# An antibody Fv against a WYL domain-containing protein

The binder covers a helix and neighbouring strands and loops of a WYL domain-containing protein from Gammaproteobacteria.

Target: MAVVEFSAERARWVADEQWHPDQQGEWLAGGRYRLTIPYGDPRELIADILKQGAGAEVISPPQLRKQLIAQISAMAALYE

Starting binder: VH: QVQLQQSGAELMNPGASVKISCKSTGYISTSLIIEWVKQRPGHGLEWMGEIHVRSGHANHNEKFKGKAIFTADASSNTAYMELSSLTSEDSAVYYCARESGLGLINMEYWGQGTLVTVSA VL: DVLMTQTPLSLPVSLGDQASISCRSSQTLLTSLGIDFLEWYLQKPGQSPKLLIYKASDRASGVPDRVSGSGSGTDFTLKISRVEAEDLGVYYCFQIGKNSATFGGGTKLEIK

The predicted pose of the binder on its target:
């Protein structure tokens, strides 16, 4: 299970989407949104999260969070 | 400088509960995650779980579900671990450690440790 | 669950010797991004653990060049090219898995 939180701006769009049949969504203070979603292959989920830019943060699990950070770091290095 | 300051040593009776604090200062990132690690005397290190301080979301090593509860106060950058139904097996040094918000490093900064002793 | 097995349990050395510590995982640690999320820590007597190596081979800040990590997948090695007194203590490997994280059992580096 992955836990991902979204900014108020991105939450409006994400809340209407179904990323997985068994996902669970929760509205947070200030119009933010939390998505709890099962995943198998992390690459698909990482791609969906990256579409949100800085409007999404992976809260758990640790490995998925680290994989996302590694991808972001590699992307940033391309422009330096 | 990033520092993690833990609460002081505790001497506890069996069956009691204890709450340990870990305060982070010298902020590096907006995403603060505190790891908790157990070390019994003469034993190795054991990962207990973590908490994302801003959200309050905890992730437990299955072994410690029901034993440890992780909470946090985001306004003070402080994480807490409560141990319940204490037994002699809970006598240990408990460390908090901070994951780097930019890094691929899970435990870059460590607290000084908190000794919990459960009397026989 | 990922089991981390360290060998040897105790490694007696003379100062100036090369030391080599092995860490083996029950499952591959290599992620789809080509990165092994494996770390090495040193704990000196009476102290908190200290990070030495992350991503299997990258040295943390302040770690001397004589300390190096290598390996991928299931087999990882920490090497110290010339052991100094400050290197003595217990070394732990640590993996970050999908659902949890695991320390190895530790290797005590000590003087003969």
């Amino acid at each position: 299970m992955a836990v991902v939180e979204f900014s108020a701006e991105r939450a409006r769009w994400v809340a209407d989407e179904q990323w997985h049949p068994d996902q669970q969504g929760e509205w947070l203070a200030g119009g933010r949104y939390r998505l709890t979603i099962p995943y198998g292959d992390p690459r698909e989920l990482i791609a969906d999260i990256l579409k949100q830019g800085a409007g999404a943060e992976v809260i758990s699990p640790p490995q998925l969070r680290k994989q996302l950070i590694a991808q972001i770091s590699a992307m940033a290095a391309l422009y330096e | 400088q990033v520092q993690l300051q833990q609460s002081g040593a505790e001497l506890m009776n069996p069956g009691a509960s204890v709450k340990i604090s870990c305060k982070s200062t010298g902020y590096i990132s907006t995403s603060l995650i505190i790891e908790w690690v157990k070390q019994r005397p003469g034993h190795g290190l054991e990962w207990m779980g973590e908490i994302h301080v801003r959200s309050g979301h905890a992730n437990h090593n299955e072994k410690f579900k029901g034993k440890a509860i992780f909470t946090a106060d985001a306004s003070s950058n402080t994480a807490y671990m409560e141990l319940s139904s204490l037994t002699s097996e809970d006598s240990a040094v408990y460390y908090c450690a901070r994951e780097s918000g930019l890094g691929l490093i899970n435990m870059e900064y460590w607290g000084q440790g908190t000794l919990v002793t459960v009397s026989a | 669950d990922v089991l981390m097995t360290q060998t040897p349990l105790s490694l007696p050395v003379s100062l100036g010797d090369q030391a080599s510590i092995s860490c083996r995982s029950s499952q591959t640690l290599l992620t789809s991004l080509g990165i092994d999320f494996l770390e090495w820590y040193l704990q000196k007597p009476g102290q908190s653990p200290k990070l030495l190596i992350y991503k299997a081979s990258d040295r943390a800040s302040g770690v001397p060049d004589r300390v190096s990590g290598s390996g991928s997948g299931t087999d990882f090695t920490l090497k110290i090219s010339r052991v100094e007194a400050e290197d003595l203590g217990v070394y732990y490997c640590f993996q970050i898995g999908k659902n949890s994280a695991t320390f190895g059992g530790g290797t005590k580096l000590e003087i003969k």

The helix presents Pro62, Gln63, Arg65, Lys66, Gln67, Ile69 and Ala70; the strands offer Val3, Glu57 and Ile59. Binder residues are marked heavy-chain or light-chain, unmarked ones are the target's, and numbering is sequential along each chain. Every structure and binding outcome here is computed, with no experiment behind it.

## The strands and the adjoining helix

Is binding better or worse with tyrosine in place of heavy-chain His57, threonine in place of heavy-chain Gly103 and alanine in place of light-chain Ser32?

Prediction: Better, and all three carry forward. Tyrosine keeps histidine's contacts with Val3 and Ile59 and rests against Ser60 instead of hydrogen-bonding to it. Threonine loses glycine's backbone hydrogen bond to Lys66, while alanine settles against Pro42. Added nonpolar contact may explain the gain.

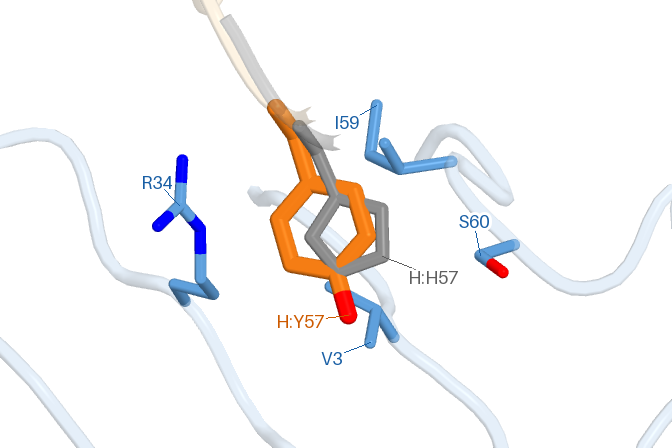
Tyrosine in place of heavy-chain His57 near Val3, Ile59 and Ser60, with the old side chain gray, the new orange and target residues blue. In every panel, a dashed line is a polar contact in that particular model; a bond that most other predictions lack is treated as absent in the text.

Does valine in place of both heavy-chain Leu102 and light-chain Thr31 leave binding unchanged?

Prediction: Yes, roughly, and neither is kept. The heavy-chain valine loses leucine's contact with Ile69, suggesting that contact is dispensable. The light-chain valine lies against Gln63 and Gln67, as threonine does.

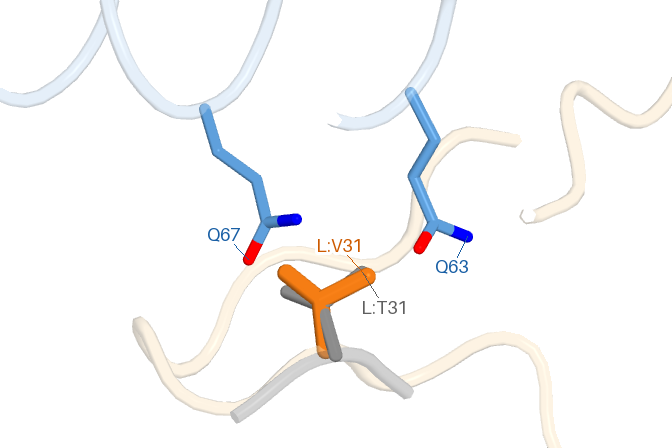
Valine in place of light-chain Thr31, beside Gln63 and Gln67.

Could asparagine in place of heavy-chain Ser55 and arginine in place of heavy-chain Asn106 tighten the hold?

Prediction: No, a far looser hold, so both are dropped. Asparagine gains a hydrogen bond to Glu5 and arginine reaches Pro62, but heavy-chain His52 loses its bond to Glu57. A long, positive side chain may fit poorly near Arg65 and Lys66.

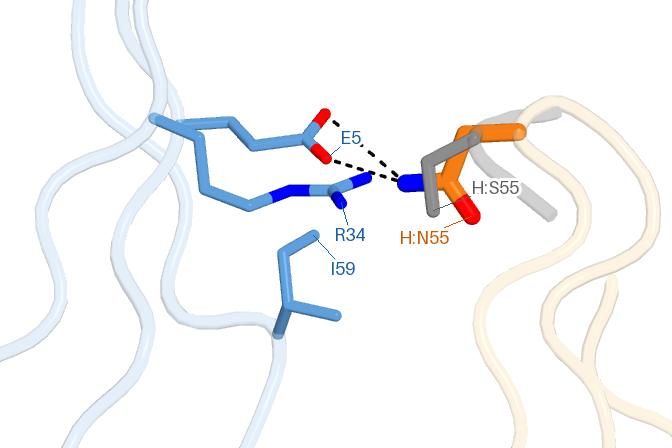
Asparagine in place of heavy-chain Ser55, with Glu5, Arg34 and Ile59.

Do histidine in place of heavy-chain Tyr57 and glycine in place of heavy-chain Thr103 push affinity up or down?

Prediction: Down, so tyrosine and threonine stay. This reversal restores glycine's backbone bond to Lys66, but histidine loses the Ser60 contact and heavy-chain Leu104 leaves Lys66. The tyrosine and threonine pair therefore appears useful, though their shares remain unresolved.

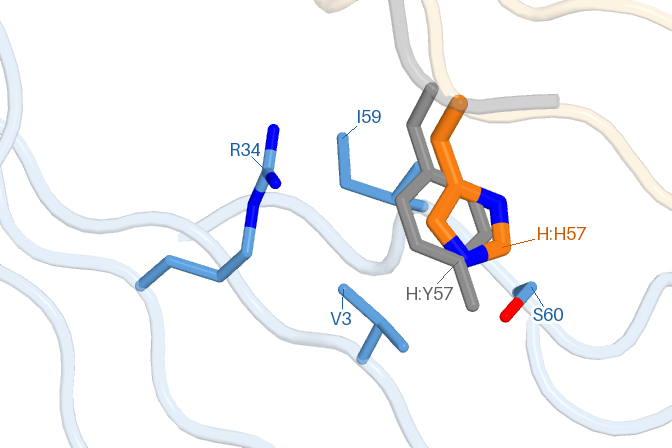
Histidine in place of heavy-chain Tyr57, near Val3, Ile59 and Ser60.

## The rim of the site

Do leucine in place of heavy-chain Ile33, valine in place of heavy-chain Leu102 and glutamate in place of light-chain Leu33 help or harm binding?

Prediction: They harm it and are discarded. Leucine preserves the Arg65 contact, valine only grazes Ile69, and glutamate adds a hydrogen bond to Gln67. Light-chain Lys98, however, loses its bond to the Tyr39 backbone. Stripping water from glutamate may cost more than its bond repays.

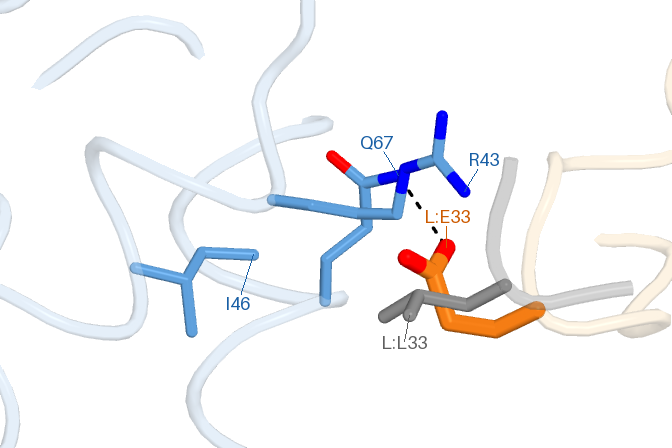
Glutamate in place of light-chain Leu33, with Arg43, Ile46 and Gln67.

Is the effect of glycine in place of heavy-chain Ser31 and asparagine in place of light-chain Lys98 positive, negative or null?

Prediction: About null, leaving the best design so far as it is. Glycine's backbone bonds to Arg65, and asparagine, like lysine, bonds to Tyr39, while also touching Pro61. Light-chain Ile96 loses its backbone bond to Gln63, so gains and losses may cancel.

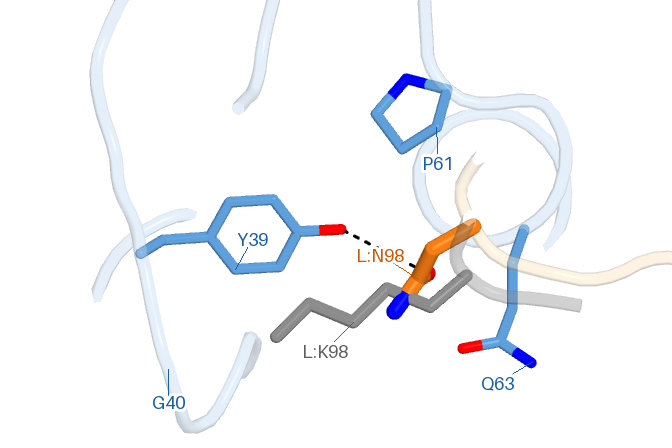
Asparagine in place of light-chain Lys98, near Tyr39, Gly40 and Pro61.

Is binding better or worse with lysine in place of heavy-chain Ser31 and arginine in place of heavy-chain Tyr57?

Prediction: Far worse, and neither survives. This candidate cannot be placed reliably on the target, so its contacts are unknown. Plausibly, arginine is a poor substitute for a ring against Val3 and Ile59, or the added positive charges are repelled by Arg34 and Arg65.

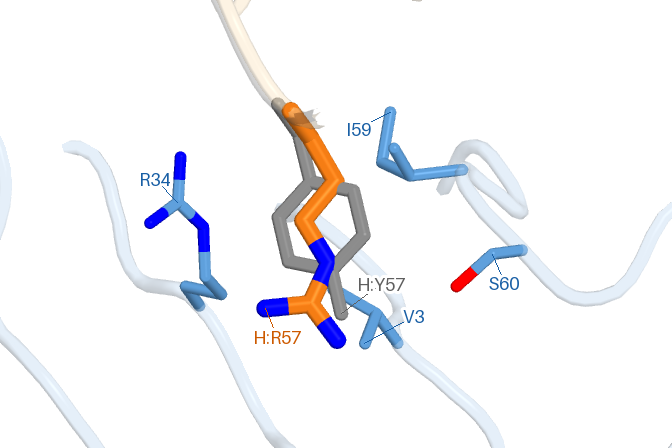
Arginine in place of heavy-chain Tyr57, with Val3, Arg34 and Ile59.

Do leucine in place of light-chain Ala32 and serine in place of light-chain Gly97 leave binding unchanged?

Prediction: Yes, essentially, and neither is adopted. Leucine meets Asp41 instead of Pro42, and serine, like glycine, merely brushes Gln63. Extra bulk here seems to exchange contacts without improving them.

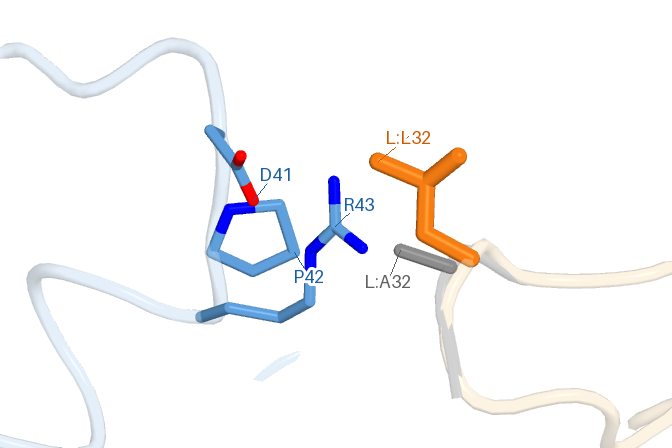
Leucine in place of light-chain Ala32, beside Asp41, Pro42 and Arg43.

## Along the helix

Could tryptophan in place of heavy-chain Leu102 and threonine in place of heavy-chain Ile105 tighten the hold?

Prediction: No, the hold stays similar, and both are set aside. Tryptophan loses the Ile69 contact and finds no lasting partner. Threonine retains isoleucine's bond to Lys66, understandably, since it comes from the backbone.

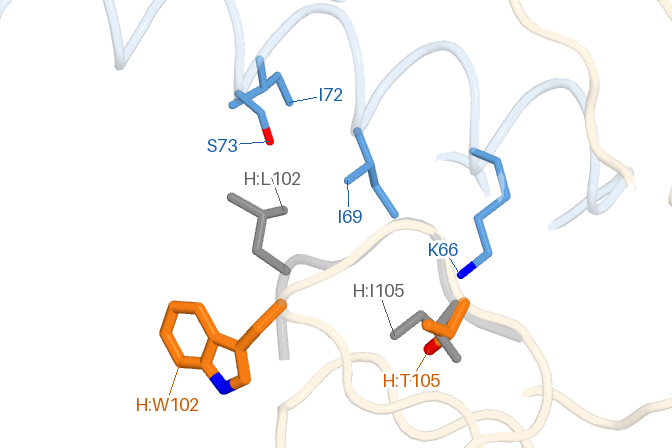
Tryptophan in place of heavy-chain Leu102 and threonine in place of heavy-chain Ile105, with Lys66, Ile69 and Ser73.

Do isoleucine in place of light-chain Leu33 and asparagine in place of light-chain Phe37 push affinity up or down?

Prediction: Down, so neither is kept. Isoleucine still meets Gln67, but asparagine scarcely reaches the Gln63, Lys66 and Gln67 surface that phenylalanine covers. Rings lie well against the carbon stretches of such long polar side chains, making the missing ring the likelier cause.

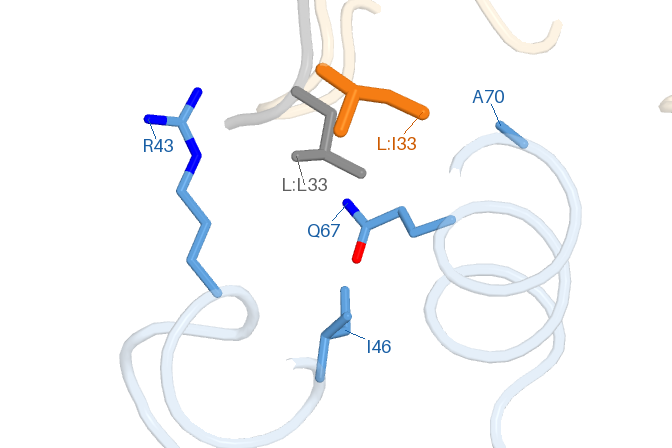
Isoleucine in place of light-chain Leu33, near Arg43, Gln67 and Ala70.

Do valine in place of heavy-chain Glu50 and glutamine in place of light-chain Gly97 help or harm binding?

Prediction: They harm it and are dropped. Valine, like glutamate, just grazes Pro62. Glutamine presses against Gln63, while light-chain Ile96 loses its bond there and light-chain Thr31 leaves Gln67. Crowding may contribute, as may removing a negative charge near Arg65.

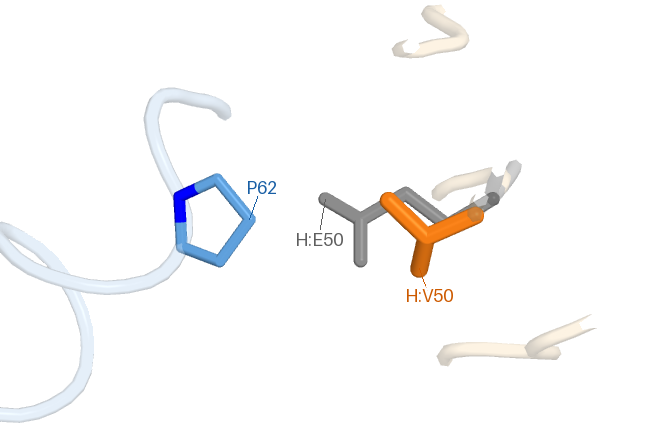
Valine in place of heavy-chain Glu50, near Pro62.

## Around Pro62, Arg65 and Lys66

Is the effect of histidine in place of heavy-chain Ile33 and proline in place of light-chain Ala101 positive, negative or null?

Prediction: Positive, and both join the best design so far. Histidine keeps the Arg65 contact and hydrogen-bonds to the Ile59 backbone, which isoleucine's side chain cannot do. Proline reaches Pro62, where alanine has no stable contact, and may stiffen its loop. Either change could account for the gain.

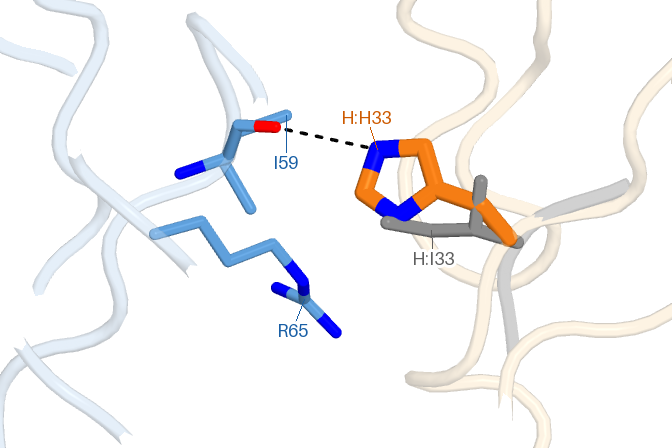
Histidine in place of heavy-chain Ile33, with Ile59 and Arg65.

Is binding better or worse with phenylalanine in place of heavy-chain Leu102 and glycine in place of heavy-chain Asn106?

Prediction: Better, and both carry forward. Their own contacts do not explain it: phenylalanine loses a backbone bond to Ser73 and only skims Arg65 and Ile69, while glycine gives up Lys66. Light-chain Thr31, Phe37 and Ile96 all regain interactions with Gln63, so glycine may make room for closer seating.

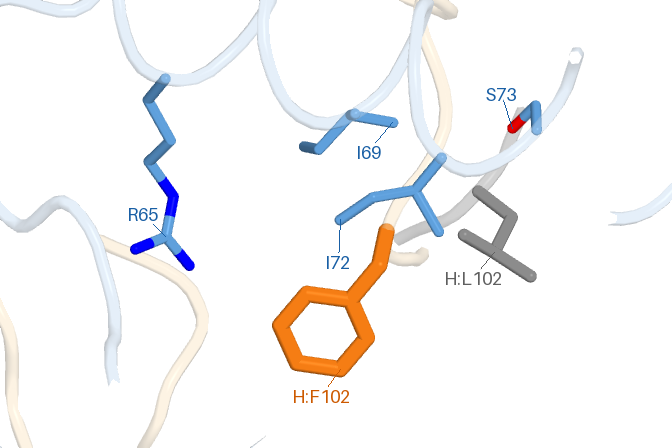
Phenylalanine in place of heavy-chain Leu102, near Arg65, Ile69 and Ser73.

Do aspartate in place of heavy-chain Asn59 and tyrosine in place of light-chain Phe37 leave binding unchanged?

Prediction: No, binding goes down, and neither is adopted. Aspartate gains a hydrogen bond to Ser60. Tyrosine keeps Lys66 and Gln67 but loses Gln63, as does light-chain Thr31. The added hydroxyl may disturb the fit, though aspartate could share the blame.

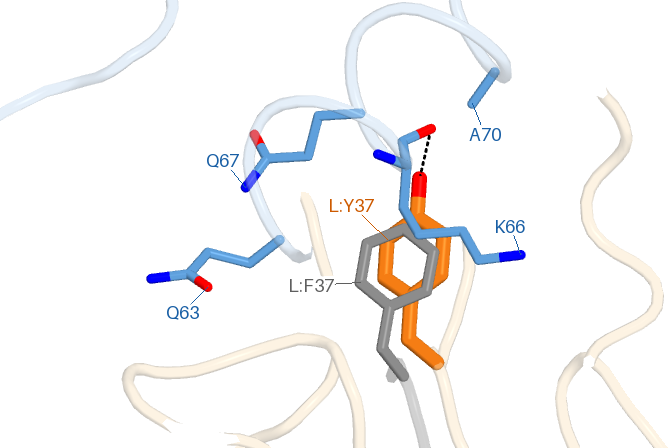
Tyrosine in place of light-chain Phe37, with Gln63, Lys66 and Gln67.

Could valine in place of light-chain Ala56 and proline in place of light-chain Ser100 tighten the hold?

Prediction: No, a looser hold, so both are discarded. Neither position steadily touches the target, before or after. Yet light-chain Thr31, Phe37 and Ile96 lose interactions with Gln63, suggesting an indirect effect on loop shape.

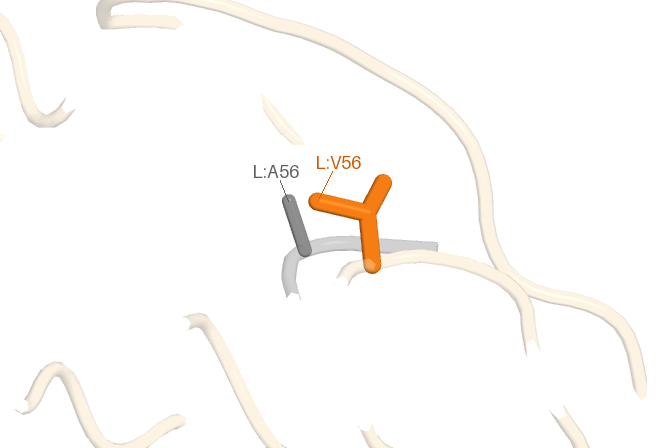
Valine in place of light-chain Ala56, with no target residue close enough to draw.

## The whole interface

The best design overall carries heavy-chain His33, Tyr57, Phe102, Thr103 and Gly106, with light-chain Ala32 and Pro101. It is predicted to bind far better than the start, with a confidently modelled interface.

Final binder: VH: QVQLQQSGAELMNPGASVKISCKSTGYISTSLHIEWVKQRPGHGLEWMGEIHVRSGYANHNEKFKGKAIFTADASSNTAYMELSSLTSEDSAVYYCARESGFTLIGMEYWGQGTLVTVSA VL: DVLMTQTPLSLPVSLGDQASISCRSSQTLLTALGIDFLEWYLQKPGQSPKLLIYKASDRASGVPDRVSGSGSGTDFTLKISRVEAEDLGVYYCFQIGKNSPTFGGGTKLEIK

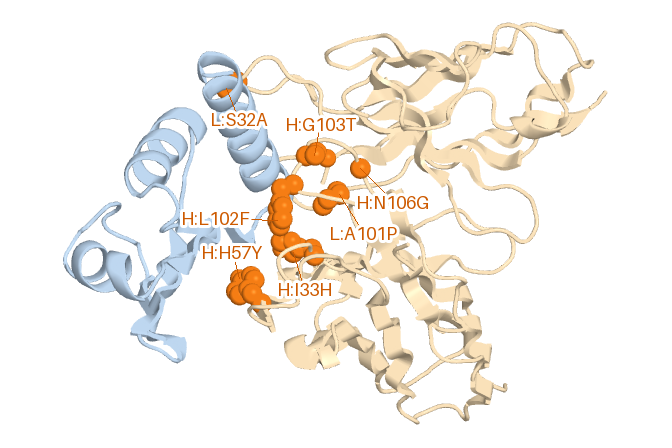
The final complex, with the target pale blue, the binder pale orange and side chains that differ from the start as orange spheres.

On the strands, the predictions favor heavy-chain Tyr57's aromatic ring over Val3 and Ile59, and hydrogen-bonding side chains at heavy-chain His33 and His52 for the Ile59 backbone and Glu57. On the helix, they favor nonpolar cover: light-chain Phe37 across Gln63, Lys66 and Gln67, light-chain Ile96 and Pro101 against Pro62, light-chain Leu33 against Gln67, and heavy-chain Leu104 along Lys66, Ile69 and Ala70. Heavy-chain Glu99 supplies a negative partner for Lys66.

With the caution that changes come in groups, the predictions favor keeping heavy-chain position 106 small and leave heavy-chain position 102 flexible in choice. They argue against arginine at heavy-chain positions 57 and 106, polar replacements for light-chain Leu33 or Phe37, and hydrogen bonds gained at the expense of the surrounding fit.